Design review of a minibinder against a Nostocaceae DUF2808 protein

The starting design was a 68-residue minibinder that laid two helices and a long N-terminal loop against the strands and loops of a DUF2808 domain-containing protein from Nostocaceae. All structures and outcomes described here were computed, and none was confirmed by experiment.

Target sequence: MKKLIHAVALTLTIASLSSAAYGTTTMKNSGFPDVVGAVQFPQNKAKIVRDSFKLEIPQDSRALSQMTIAVPKGVTVRNDIELSNQFGQKIAANITVNGRTITTVFPQQVAPGTELNIVLNRVLISGTSNAWLYPVSVRFVGMNADIPIGVFRLQIY

Starting binder: QSVAPPPLSVSSFEGVSLDRLKEFKDYLIANEEKFKESLYDSDMKEYLDSFLKQKEVVIKAIEESESQ

Predicted starting complex, target first:
Amino acid sequence: MKKLIHAVALTLTIASLSSAAYGTTTMKNSGFPDVVGAVQFPQNKAKIVRDSFKLEIPQDSRALSQMTIAVPKGVTVRNDIELSNQFGQKIAANITVNGRTITTVFPQQVAPGTELNIVLNRVLISGTSNAWLYPVSVRFVGMNADIPIGVFRLQIY
Amino acid sequence: QSVAPPPLSVSSFEGVSLDRLKEFKDYLIANEEKFKESLYDSDMKEYLDSFLKQKEVVIKAIEESESQ
């Protein structure tokens, strides 16, 4: 077995450098979900694709009651959408696809500390682009406002 | 059909504490340039316009709360 101690030491060093370099992760995004991943499969100009999005809900967030995703022109999303947490457990949701808007209502809310995985199956691409942009908004429990939190960007090669 | 978030008014923030409104304002300001850069020259311009409008509404809600 090669240098298992080296691998462990390098891992710890990398973690320490990351923490030191980014000691400014502060109040500006405190309590708000963040876009942390987006990928299309296949990542080319195929006409039917699967999209995988990842949203992180921090521990200091309020729970989510809704999520809304805007669909770019030239893309048709079917109501064939899977939602799961970081443990692979299905998240109960009432999903409506109306034109270019995906609306998701969470009857049991999405708890703080959840990593939300969103899979759009059998997405139809009728347009042409080098990147598909899906803006996302959420509604917190106890608030009557949708909060824009980012854009899922699917790079196409 | 519009893909922008539903319109907001000051009443959308009823029951929200002043501290929470200020956190939301700070969040919108901190992320404004990221949204502009992502959406500036795209078919999502109405979404960006809605984001900027929400910032205006939150600022007004704070002003109304502080003027009491």
């Amino acid at each position: 077995m090669k240098k298992l101690i080296h691998a462990v030491a390098l891992t710890l060093t990398i973690a320490s450098l990351s923490s030191a370099a980014y000691g400014t992760t502060t109040m500006k995004n405190s309590g708000f979900p963040d876009v942390v991943g987006a990928v299309q499969f296949p990542q080319n100009k195929a006409k039917i694709v699967r999209d995988s999005f990842k949203l992180e809900i921090p521990q200091d967030s309020r729970a989510l009651s809704q999520m809304t995703i805007a669909v770019p022109k030239g893309v048709t999303v079917r109501n064939d959408i899977e939602l799961s947490n970081q443990f692979g457990q299905k998240i109960a949701a009432n999903i409506t696809v109306n034109g270019r808007t995906i609306t998701t209502v969470f009857p049991q809310q999405v708890a703080p500390g959840t990593e939300l995985n969103i899979v759009l199956n059998r997405v139809l691409i009728s347009g042409t682009s080098n990147a598909w942009l899906y803006p996302v908004s959420v509604r917190f429990v106890g608030m009557n406002a949708d909060i824009p939190i980012g854009v899922f960007r699917l790079q196409i090669y | 059909q519009s893909v922008a978030p539903p319109p907001l008014s000051v009443s959308s923030f009823e029951g929200v504490s002043l501290d929470r409104l200020k956190e939301f304002k700070d969040y919108l300001i901190a992320n404004e340039e990221k949204f502009k850069e992502s959406l500036y020259d795209s078919d999502m311009k109405e979404y960006l316009d809605s984001f900027l409008k929400q910032k205006e509404v939150v600022i007004k809600a704070i002003e109304e709360s502080e003027s009491q």

The binder's Phe24, Tyr27, Leu28, Phe35 and Leu39 in the first helix, and Tyr47, Phe51 and Gln54 in the second, gathered along a largely nonpolar target strand running from Ile147 to Val151. Its N-terminal loop covered the target's Met143 and Ala145. Between the helices, Met44 rested against target Ala70 to Pro72 and Pro135, while Asp43 formed a salt bridge with target Arg100. Each trial mutated the best design so far and was compared with it.

Trial 1 made S50Y in the second helix, and predicted affinity increased. Serine had no lasting contact with the target, whereas tyrosine packed against target Pro148 and hydrogen-bonded to the backbone of target Asp146. Aromatic rings sit well on proline, and the longer side chain probably spanned a gap that serine could not. The mutation was kept.

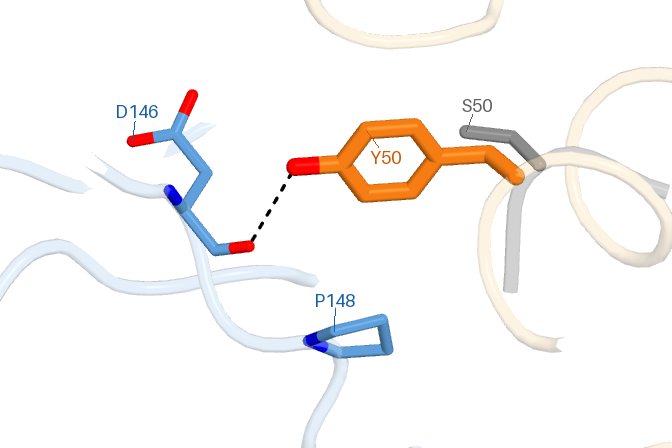
S50Y beside target Asp146 and Pro148, with the old side chain in gray, the new one in orange and target residues in blue. The close-ups each come from a single predicted structure, whose polar contacts are dashed; the text follows the consensus of the predictions, so the two can differ.

Trial 2, S12K in the N-terminal loop, also increased predicted affinity. Serine had only grazed the target loop from Met143 to Ala145. Lysine lay against target Asn144 and Ala145 and formed a backbone-to-backbone hydrogen bond with the latter, suggesting better seating of the loop rather than charge pairing. It was carried forward, although binder Asp43 lost its salt bridge.

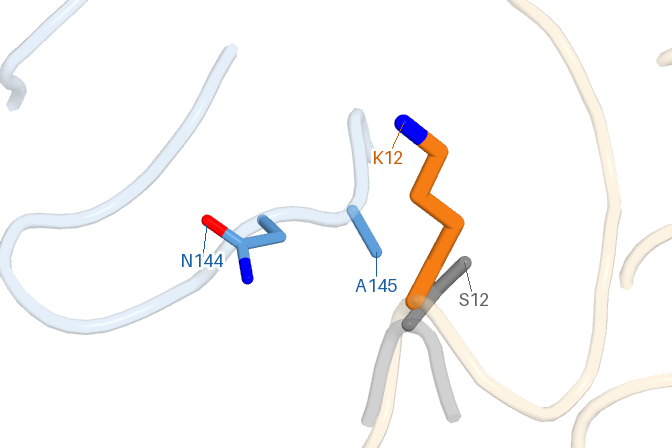
S12K with target Asn144 and Ala145.

With Q54L in trial 3, predicted affinity increased again. Glutamine, in the second helix, had touched target Pro148 and hydrogen-bonded to the target backbone at Asp146. Leucine gave up that bond but covered both Ile147 and Pro148, so nonpolar packing seems to have been worth more here. The best design so far now carried S12K+S50Y+Q54L.

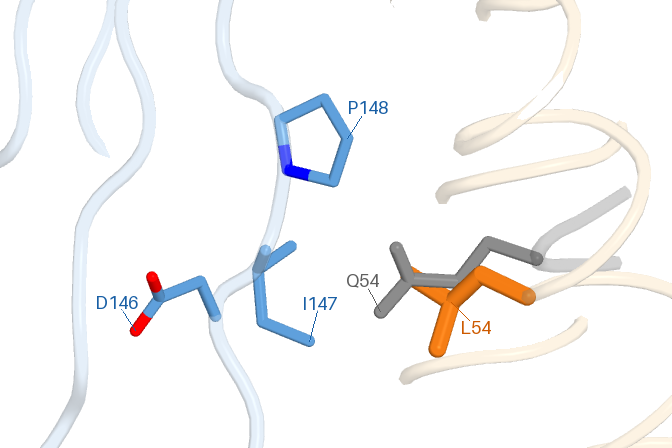
Q54L with target Asp146, Ile147 and Pro148.

Trial 4 made the reversion K12S, which decreased predicted affinity. Lysine's packing against target Asn144 gave way to a glancing contact, and binder Val16 came off target Met143. This agreed with trial 2, and lysine stayed.

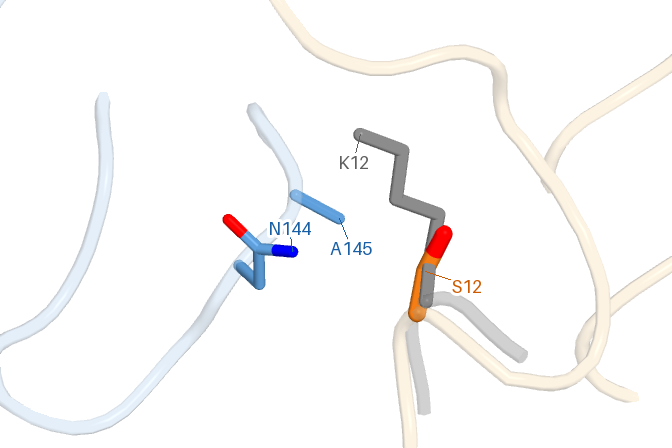
K12S beside target Asn144 and Ala145.

In trial 5, R20Y in the first helix brought a decrease in predicted affinity. Arginine had rested against target Arg62 despite their like charges. Tyrosine kept that contact, removed the apparent repulsion and reached target Phe140 and Met143. However, binder Tyr27 and Leu54 lost target Ile147, and binder Phe24 lost target Phe140, which may have outweighed the local gain.

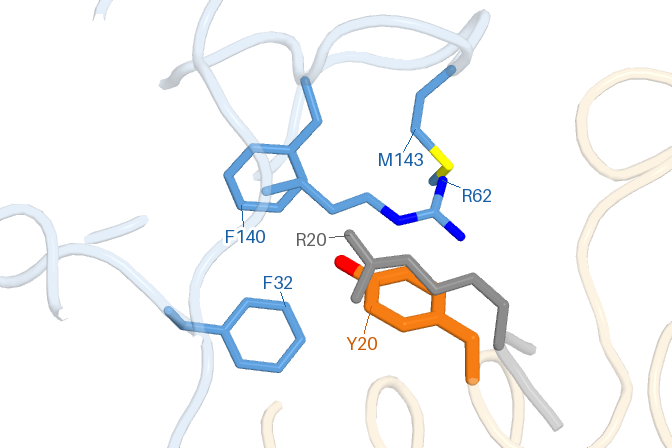
R20Y among target Phe32, Arg62, Phe140 and Met143.

Trial 6 tested S38L, and predicted affinity was essentially unchanged. Both side chains met target Val151 from the first helix, and the larger leucine found no further partner. Serine was retained.

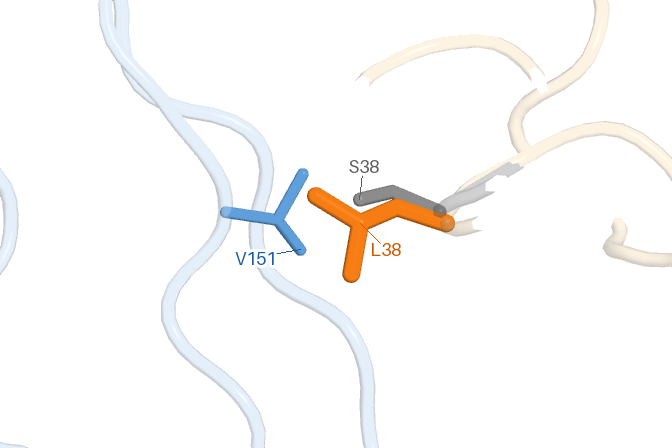
S38L next to target Val151.

E23M, in trial 7, likewise left predicted affinity about level. Methionine in the first helix settled against target Phe32, which glutamate had only brushed. Although methionine generally suits aromatic neighbors, the contact brought no clear benefit and the mutation was dropped.

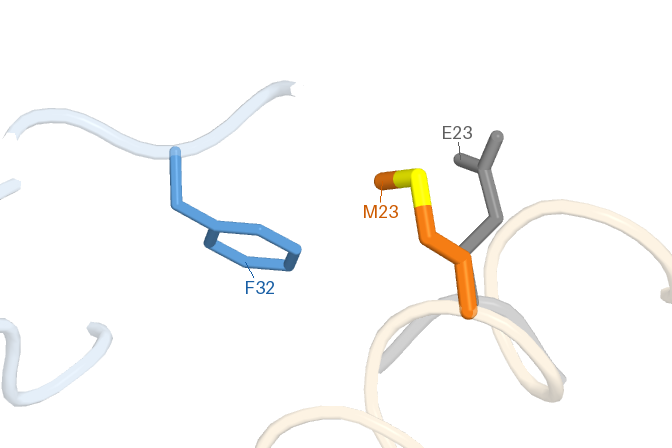
E23M next to target Phe32.

Trial 8 introduced F13Y in the N-terminal loop, and predicted affinity decreased sharply. Either ring lay on target Met143 and Ala145, while elsewhere binder Leu54 lost target Ile147 and binder Val3 gained target Arg100. These shifts hardly explain so large an effect. One possibility is that the added hydroxyl was costly to bury in a nonpolar spot.

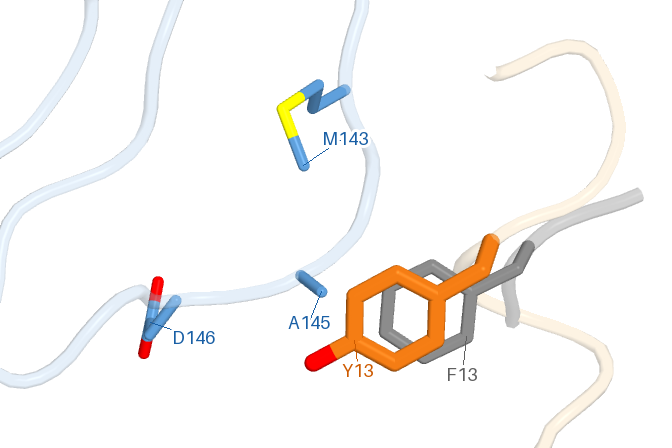
F13Y with target Met143, Ala145 and Asp146.

In trial 9, V3I made no appreciable difference to predicted affinity. Valine, near the binder's N-terminus, had scarcely reached target Thr101, and isoleucine held no consistent contact, so its extra carbon apparently went unused. Valine stayed.

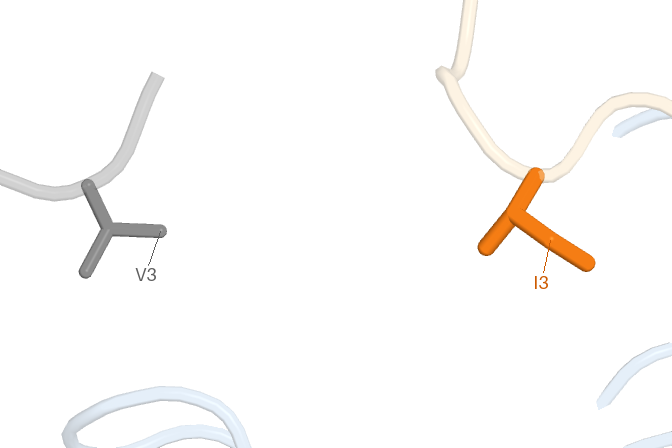
V3I, with the old binder laid onto the new pose and no target residue near enough to draw.

Trial 10 made Y47T in the second helix, and predicted affinity held steady. Tyrosine had contacted target Ala70 and Pro135, whereas threonine kept only Pro135. The ring thus appeared dispensable in this design, though the mutation was not adopted.

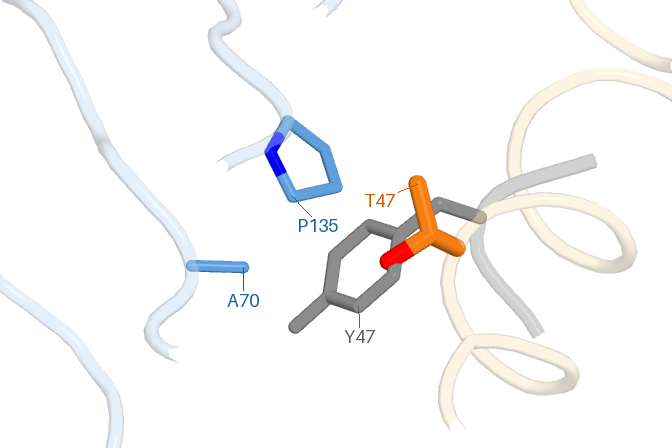
Y47T with target Ala70 and Pro135.

R20E, in trial 11, produced a large decrease in predicted affinity. Glutamate might have been expected to pair with target Arg62, but the variant could not be placed reliably on the target, leaving no contacts to interpret. Together with R20Y, this suggested that binder Arg20 was more useful than its charge implied.

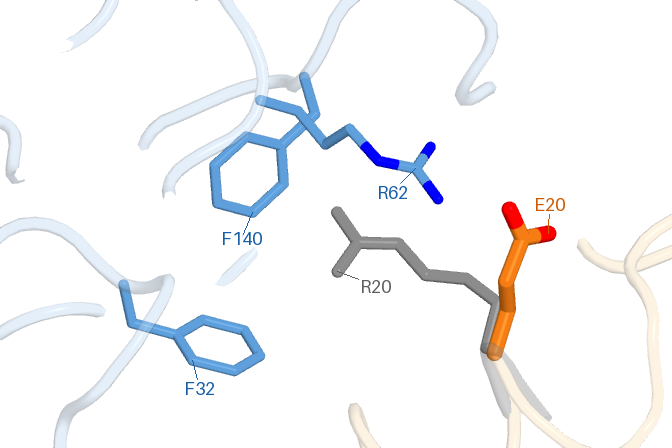
R20E laid onto the earlier design's pose, with target Phe32, Arg62 and Phe140.

Trial 12 combined Q1G+E46K+Y47R, and predicted affinity decreased steeply. Beforehand, binder Gln1 had no stable partner, Glu46 skimmed target Arg100, and Tyr47 lay on target Ala70 and Pro135. The variant had no dependable bound arrangement. New positive charges near an arginine and a nonpolar patch are a plausible cause, but no single mutation can be blamed.

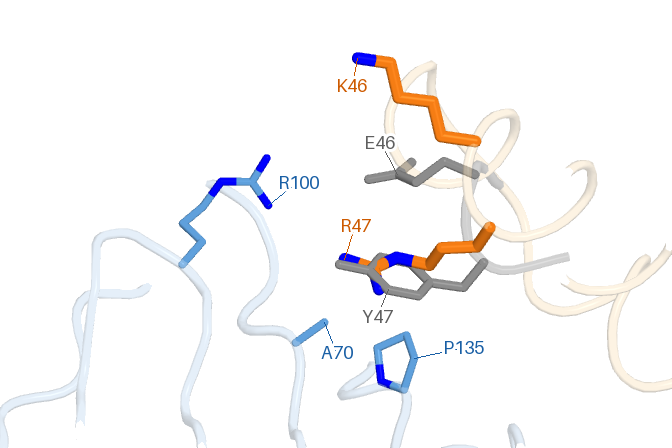
Y47R and E46K with target Ala70, Arg100 and Pro135.

Trial 13, Y47W, left predicted affinity much as it was. Tryptophan met the same target residues as tyrosine, Ala70 and Pro135, so there seemed to be room for a larger ring but no reward for it. Tyrosine remained.

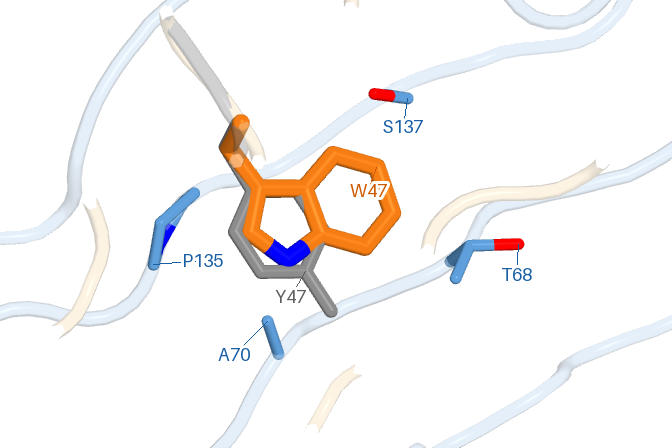
Y47W among target Thr68, Ala70, Pro135 and Ser137.

Trial 14 combined L8P+K12S+F24I, and predicted affinity increased. Proline, like leucine before it, only grazed target Ala145, though it may have stiffened the binder's loop. Where lysine had simply touched target Asn144, serine made a backbone-to-backbone hydrogen bond with it and also packed against target Ala145. In the first helix, isoleucine kept phenylalanine's contacts with target Phe32 and Met143 but lost Phe140 and Ile147. The binder's N-terminus also engaged, with Gln1 on target Gly99 and Arg100 and the Ser2 backbone hydrogen-bonded to target Thr101. Because K12S alone had lowered predicted affinity, its effect probably depended on the other mutations, whose shares cannot be separated. All three were carried forward.

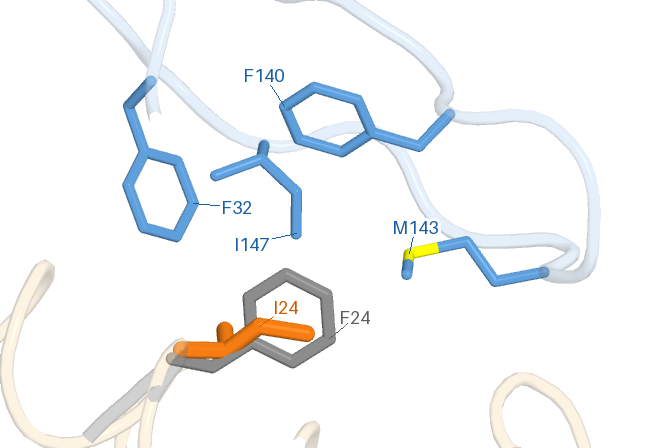
F24I with target Phe32, Phe140, Met143 and Ile147.

With E14N in trial 15, predicted affinity stayed about the same. Both loop side chains made only marginal contact with target Gly142, so the charge seemed to matter little. Glutamate was kept.

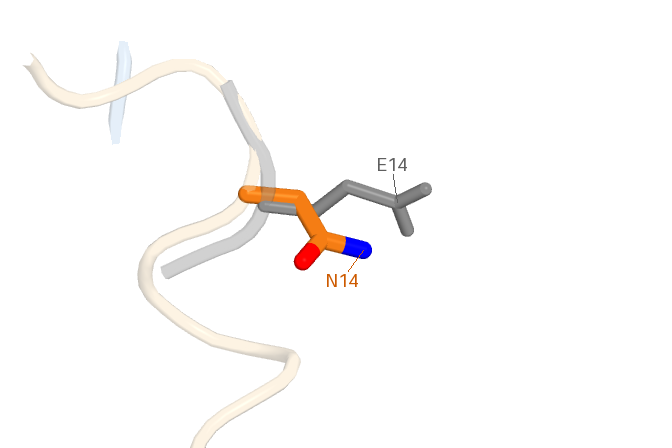
E14N, with no target residue close enough to be shown.

Trial 16 tested Y47H, which decreased predicted affinity. In the best design so far, tyrosine packed against target Pro135 and Pro148 and hydrogen-bonded to target Ser137 and the Val136 backbone. Histidine retained only Pro135, and binder Gln1 and Phe35 also lost contacts. The earlier tolerance of threonine and tryptophan may reflect a design in which tyrosine was not making those hydrogen bonds.

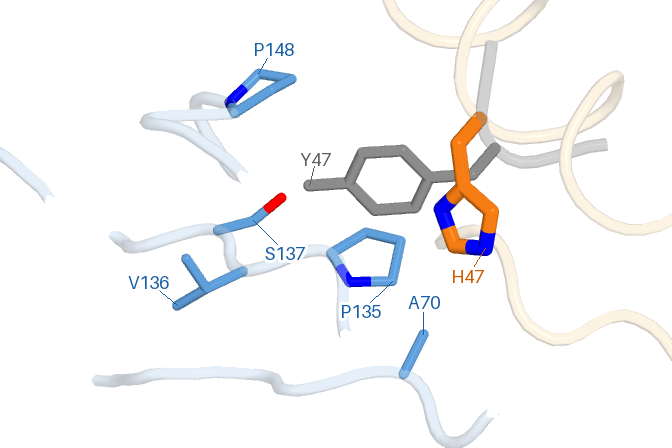
Y47H among target Ala70, Pro135, Val136, Ser137 and Pro148.

Trial 17 repeated V3I in the newer design, with no real change in predicted affinity. This time both valine and isoleucine leaned on target Arg100, while binder Met44 exchanged target Ala70 and Val71 for Leu133. The mutation was again left out.

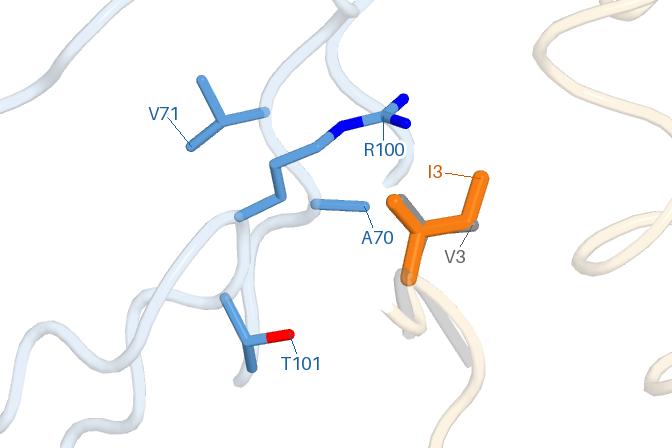
V3I with target Ala70, Val71, Arg100 and Thr101.

Trial 18 made V3I+P8W+Y27F, and predicted affinity decreased. Isoleucine added a contact with target Ala70, and tryptophan lay more fully on target Ala145 than proline had. Phenylalanine still packed against target Phe32 and Ile147 and now touched Ile149, but lacked tyrosine's hydrogen bond to that residue's backbone. Binder Gln1, Ser2 and Ser12 also lost contacts. As V3I alone had been neutral, the missing hydroxyl or a disturbed loop was the likelier cause, though neither was isolated.

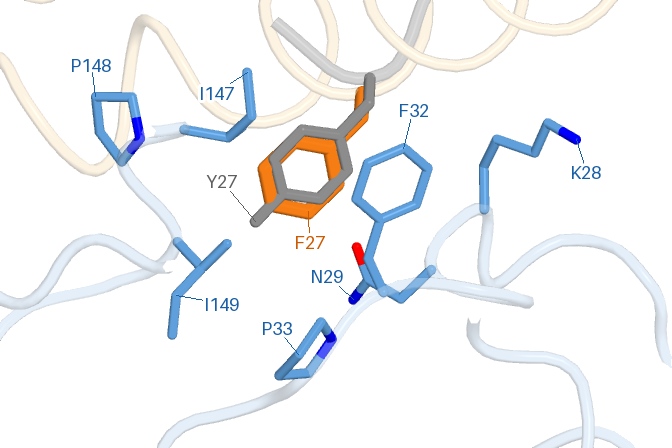
Y27F with target residues including Phe32, Ile147, Pro148 and Ile149.

The best design overall came from trial 14. It differed from the start by L8P+F24I+S50Y+Q54L, with position 12 back at serine, and showed a large increase in predicted affinity and a confidently modelled interface.

Final binder: QSVAPPPPSVSSFEGVSLDRLKEIKDYLIANEEKFKESLYDSDMKEYLDYFLKLKEVVIKAIEESESQ

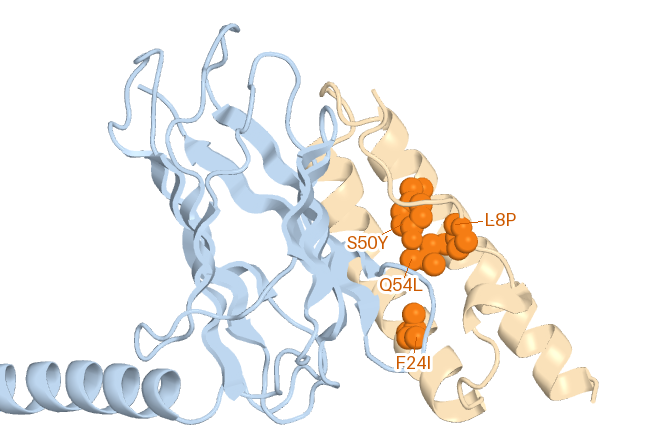
The final complex, with the target in pale blue, the binder in pale orange and side chains that differ from the start as orange spheres.

The predictions favor a binder that covers the target's Ile147 to Val151 strand with nonpolar side chains and hydrogen-bonds to the backbone along and beside it. The clearest support is for tyrosine at binder position 50 and leucine at 54, both on target Pro148. The binder's Tyr27, Phe35, Leu39, Met44 and Phe51 completed the main surface, with Asp43 paired to target Arg100, though none was varied alone. The predictions also favor phenylalanine at binder position 13, arginine at 20 and tyrosine as the safest choice at 47, with Ser12 accompanied by Pro8 and Ile24, and Lys12 otherwise. They disfavor a ring hydroxyl at 13, tyrosine or glutamate at 20, histidine at 47, and the combinations containing E46K+Y47R or P8W+Y27F. More hydrophobic side chains at binder positions 3, 23 and 38 offered no predicted gain.